# Tuning a minibinder against QueH, one side chain at a time

The target was the epoxyqueuosine reductase QueH from Bacillota.

Target sequence: MRKNRLYQITRGNTIVENMEPENTGLECKPRLLLHSCCGPCSTSVIEKLMENFDITILYYNPNITEQREYLRRKINQIKAIEFINQISRDKVKMIDDEYCTETYFEYIKGYEDCEEGGARCSKCFSLRLYETARIAKEEKFHIFGTTLTVSPHKSYLKISTIGKNISKKTGVLYLDGNFKKLDGYRRSVELSNKMGLYRQNYCGCEFSKWMDKS

Starting minibinder: SKEALMKILKGLTEMVIADQTELDEIAAELAAEGEGPDEDQEAEIAAIRRDLNRNHNKVNAGVKILLAM

Every structure and outcome below was computed rather than measured.

## Design 1: N53H

Binder residue N53, on helix 2, only grazed the target's Q67. The predicted effect of N53H on binding was neutral. Histidine found no lasting partner, which suggests that this position was too peripheral for the ring to add anything. The starting design remained the template, the best design so far and the base for the next replacement.

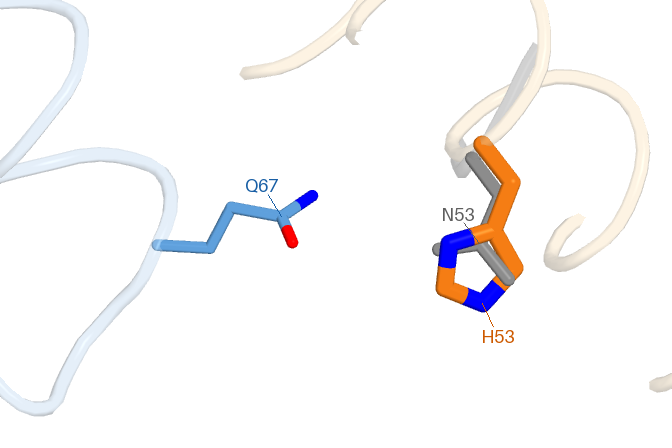
N53H beside target Q67, with the old side chain in gray, the new one in orange and the target residue in blue. Each close-up shows one of several predicted models, with close polar atoms joined by dashes; a bond that most other predictions lack is treated as absent in the text.

## Design 2: K10M

On binder helix 1, K10 had no consistent contact with the target. The K10M variant's predicted affinity rose far above the template's.

Methionine settled against target I75 and K79. Elsewhere, binder I17, V59 and L66 gained contacts, while L9 and H56 lost some. One likely benefit was the removal of a positive charge near the target's own K79, perhaps helped by the new packing. K10M was carried forward.

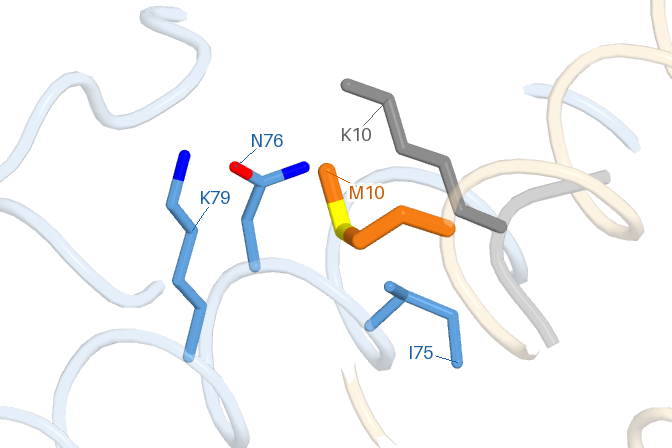
K10M with target I75, N76 and K79.

## Design 3: T21Q

Farther along helix 1, binder T21 formed a hydrogen bond with target R68. Our calculations indicated that T21Q favored complex formation.

Glutamine made no stable contact of its own, and the salt bridge from binder D24 to target R68 also disappeared. Meanwhile, binder L9, T13 and V16 picked up target I75, R72 and R68, respectively. The helix may have seated itself better, though the contacts offered no direct explanation. The template became K10M/T21Q.

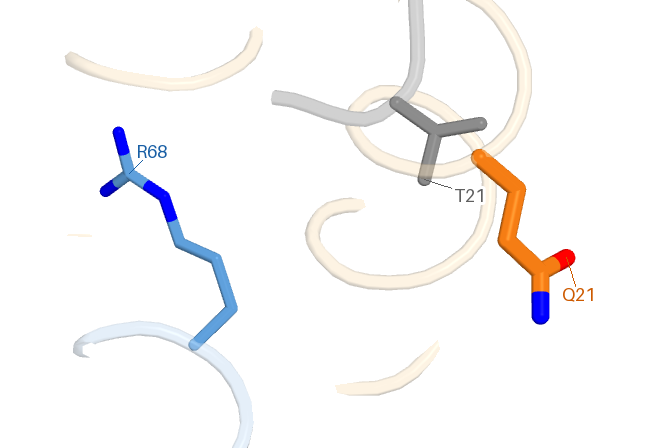
T21Q beside target R68.

## Design 4: V16R

Binder V16, on helix 1, rested against target R68 and L71. Applied to this template, V16R was predicted to be highly detrimental to binding.

The variant could not be placed reliably on the target, so its contacts were unknown. A long, positive side chain was probably a poor match for a spot between a hydrophobic leucine and another arginine. Valine stayed.

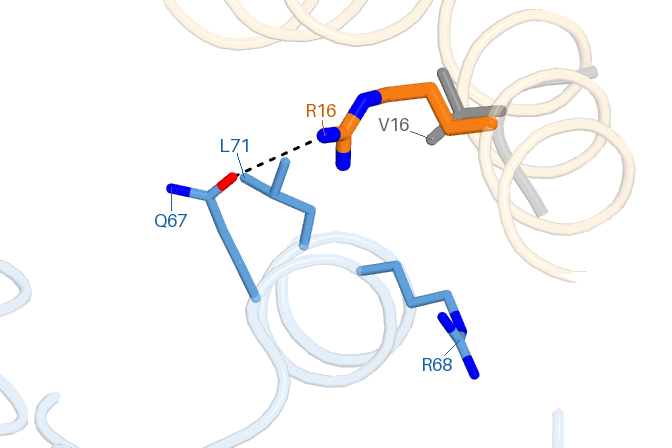
V16R with target Q67, R68 and L71.

## Design 5: E14Y

E14, on binder helix 1, formed a salt bridge with target R72. The binder bearing E14Y was predicted to engage the target less tightly than the template did.

Tyrosine made no persistent contact. The likely cost was giving up a complementary charge pair without gaining any packing from the ring, and glutamate was retained.

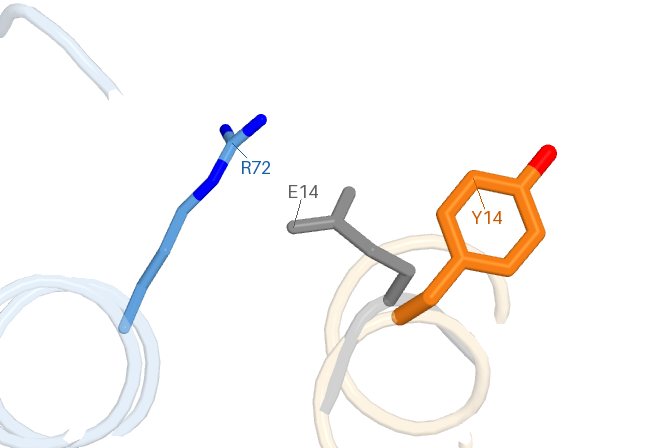
E14Y beside target R72.

## Design 6: L67D

Near the end of helix 2, binder L67 lay against M94 on a target strand. In silico, the L67D variant's affinity declined sharply relative to the template.

No trustworthy bound arrangement emerged. Aspartate is short, charged and costly to strip of water, so it presumably could not stand in for leucine against a nonpolar methionine. The replacement was dropped.

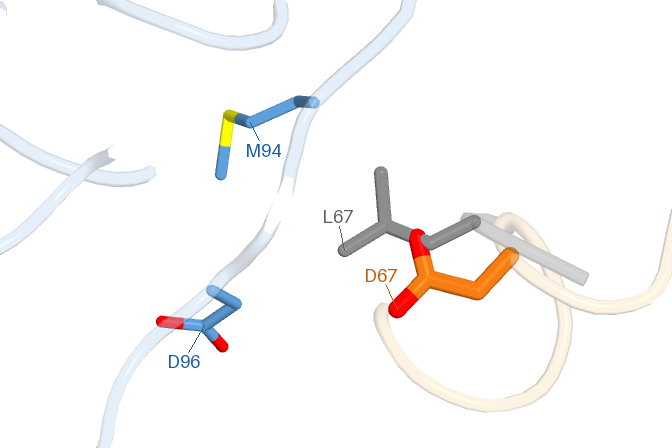
L67D, laid onto the template's pose, with target M94 and D96.

## Design 7: M10N

Binder M10, on helix 1, leaned on target I75 and K79. For M10N, the computed effect on binding was neutral.

Asparagine only brushed those two residues, and binder M6 and L9 lost contact with target I75. That so much packing could go without a clear penalty sheds light on design 2: its gain probably owed more to removing lysine than to adding methionine. The template kept M10.

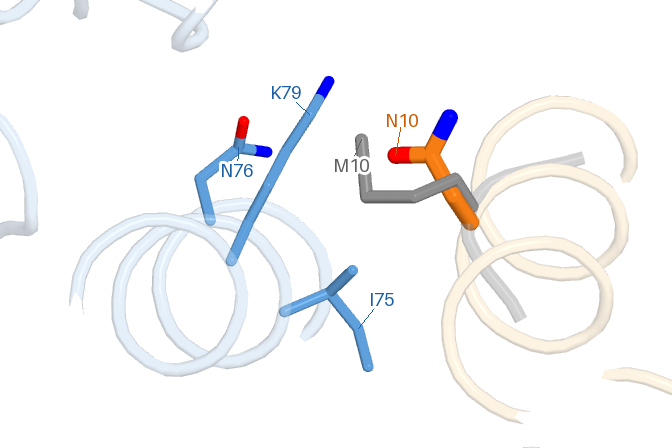
M10N with target I75, N76 and K79.

## Design 8: H56Q

H56, on binder helix 2, contacted target Q67, R68 and L71, and also formed a hydrogen bond with R68. The H56Q variant's modelled affinity sank below the template's.

Glutamine kept only faint contact with target Q67 and L71, and binder L52 came away from target R68. Although glutamine can form hydrogen bonds, its flexible chain seemingly filled this space less well than a flat ring. H56Q was not kept.

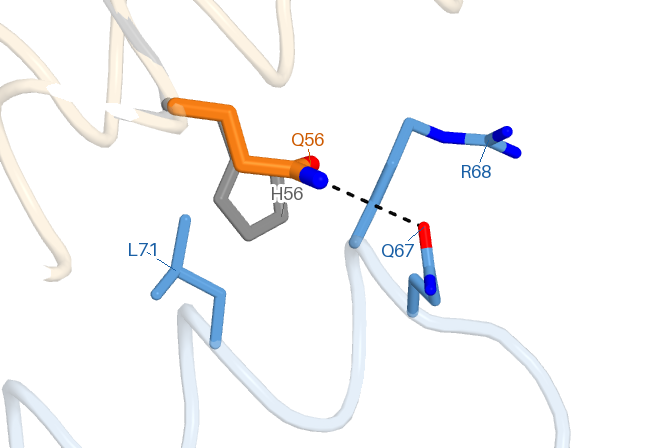
H56Q with target Q67, R68 and L71.

## Design 9: M6K

Early in helix 1, binder M6 nestled among target I75, I78 and K79. Our calculations indicated that M6K strongly disfavored complex formation.

The predicted complex was too uncertain for its contacts to be read. Lysine resembles methionine in length, so charge was the likelier problem, with two isoleucines and a positive lysine facing it. The template was unchanged.

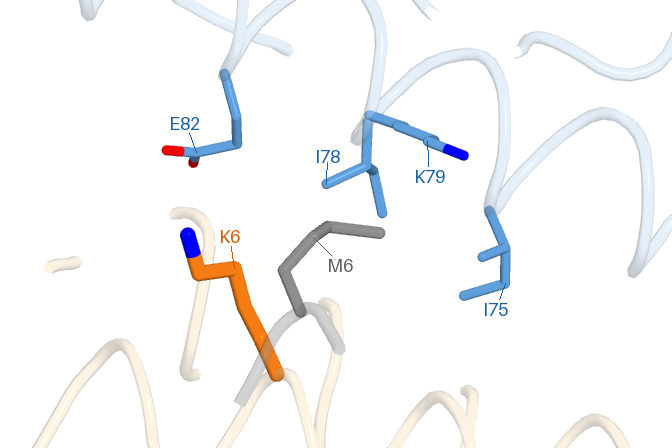
M6K with target I75, I78, K79 and E82.

## Design 10: H56F

Back on helix 2, binder H56 still touched target Q67, R68 and L71, with its hydrogen bond to R68. In this template, H56F was predicted to be beneficial for binding.

Phenylalanine gave up R68, kept Q67 and L71, and reached target Y70 and Y99. Binder L52 met target Q67, and binder D24 regained its salt bridge to R68, although it also came near the target's like-charged E66. Binder M6, L9 and M10 lost some packing.

A nonpolar aromatic ring apparently suited this patch of leucine and tyrosines well enough to outweigh the lost hydrogen bond. The template became K10M/T21Q/H56F.

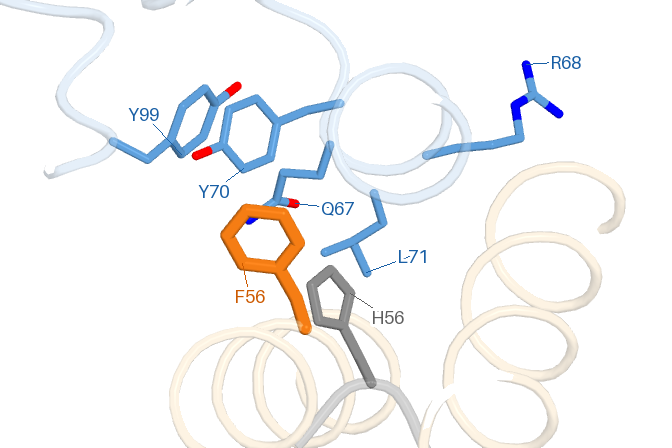
H56F with target Q67, R68, Y70, L71 and Y99.

## Design 11: L9A

In the new template, binder L9 on helix 1 made only glancing contact with target I75. With L9A, the binder was expected to hold the target less tightly than the template did.

Alanine also skimmed I75, but on helix 2, binder K64 lost its salt bridge to target D96 and binder L66 lost target I78. Leucine may have braced the two binder helices, supporting the interface indirectly. It stayed in place.

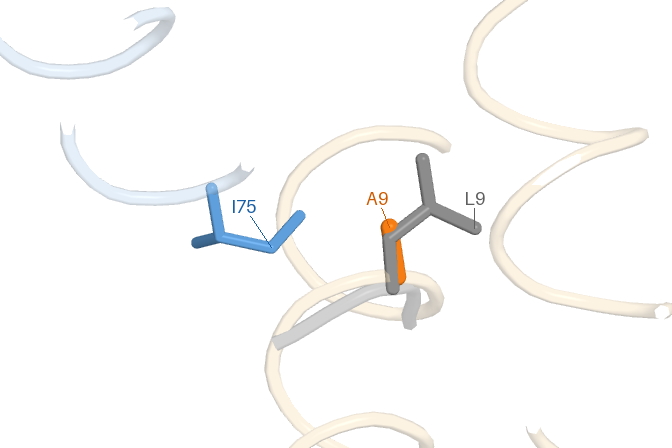
L9A beside target I75.

## Design 12: L67M

Binder L67, on helix 2, now sat against both M94 and D96 of the target. In silico, L67M lowered affinity relative to the template.

Methionine kept M94 but exchanged D96 for target I78. Hydrophobic character alone therefore seemed insufficient, and leucine's branched, less flexible shape probably fitted better. The template retained L67.

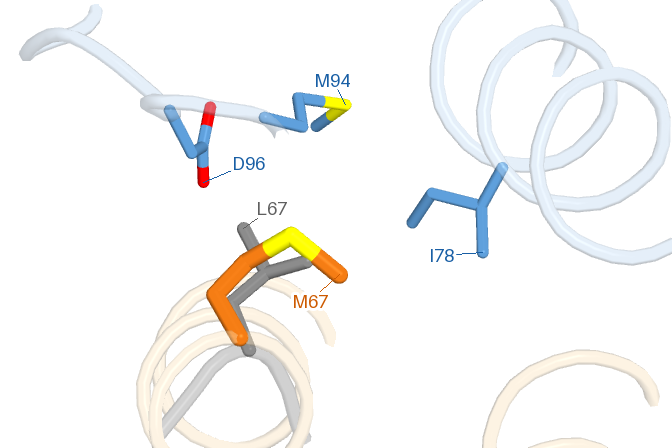
L67M with target I78, M94 and D96.

## Design 13: V59M

V59, on binder helix 2, touched target L71. The predicted effect of V59M was unfavorable for binding.

Methionine reached beyond L71 to target K74 and I75, and binder M10 regained I75. However, binder T13 lost I75, and the salt bridge between binder K64 and target D96 broke. The longer side chain may have won its contacts by nudging other residues out of position. Valine was kept.

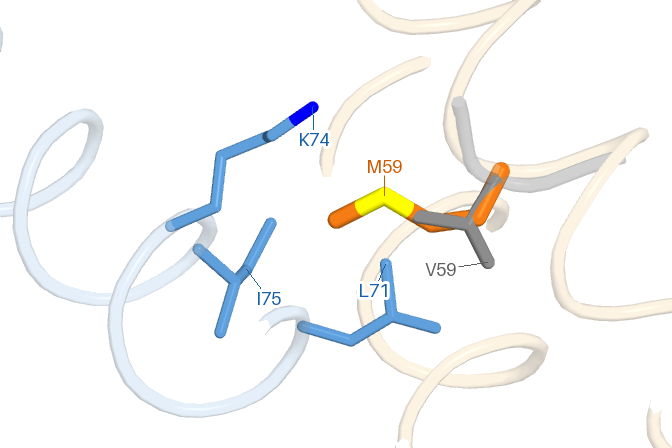
V59M with target L71, K74 and I75.

## Design 14: F56G

Binder F56, on helix 2, lay among target Q67, Y70, L71 and Y99. The F56G variant's computed affinity fell far below the template's.

Glycine lost both tyrosines and scarcely reached Q67 and L71. Binder L52 and N53 let go of target Q67, and binder V63 of target K74, while new contacts along helix 1 did not compensate. Removing the ring probably left a gap, and glycine may also have loosened the helix. F56 remained.

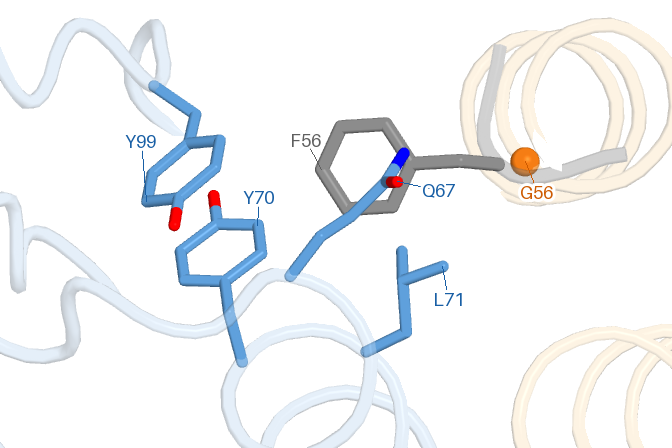
F56G with target Q67, Y70, L71 and Y99.

## Design 15: M6W

In this template, binder M6 on helix 1 contacted only target I78. Our calculations indicated that M6W was neutral toward complex formation.

Tryptophan covered target I75 as well as I78. Together with M6K, this suggested a position that tolerated extra hydrophobic bulk without rewarding it, and that rejected positive charge. Methionine stayed.

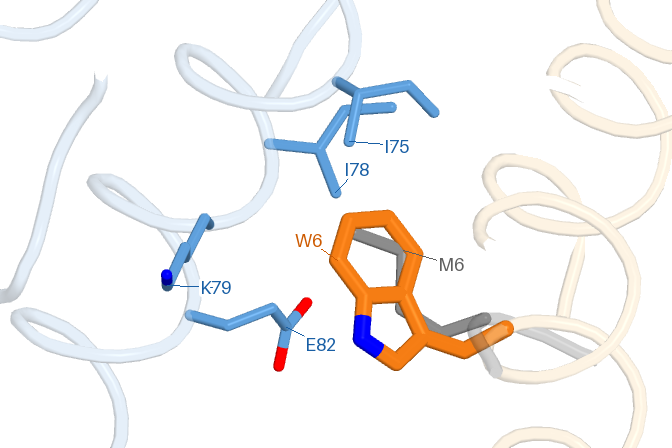
M6W with target I75, I78, K79 and E82.

## The resulting binder

The best overall was design 10, K10M/T21Q/H56F. It was predicted to bind far better than the starting design, and its interface was modelled with confidence.

Final sequence: SKEALMKILMGLTEMVIADQQELDEIAAELAAEGEGPDEDQEAEIAAIRRDLNRNFNKVNAGVKILLAM

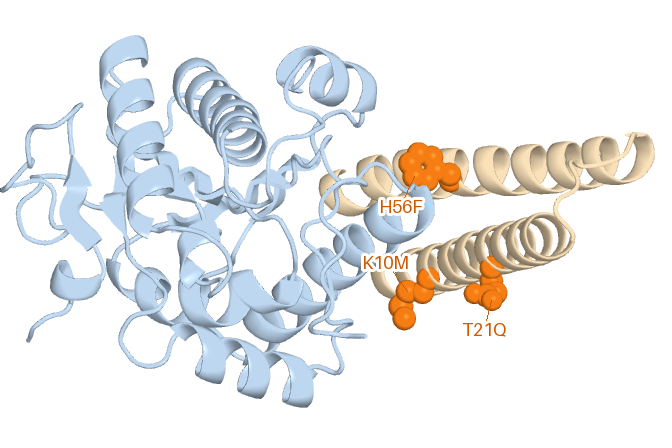
The final complex, with the target in pale blue, the binder in pale orange and the side chains changed by K10M/T21Q/H56F as orange spheres.

## What QueH wants from a binder

The predictions favored mostly nonpolar side chains along the target helix bearing L71, I75 and I78, supplied by binder M6, T13, V16, F56, V59, V63 and L66. Position 56 did best with a phenylalanine ring that also reached target Y70 and Y99. Valine was preferred to the longer residues tried at 16 and 59, and leucine at 67 suited target M94. Position 6 accepted methionine or tryptophan, and leucine at 9 mattered despite little direct contact.

Around that core, the favored design paired binder D24 with target R68 and binder K64 with target D96, while binder N53 and N60 formed hydrogen bonds to target Q67 and K74. Glutamate at 14, near target R72, was preferred to tyrosine. Glutamine was favored over threonine at 21, for reasons that remained unclear.

The predictions argued against positive charge at binder positions 6, 10 and 16, near target K79 or R68, and against aspartate at 67. They also discouraged removing the ring at 56 and trading a compact side chain for a longer one simply because it touches more of the target.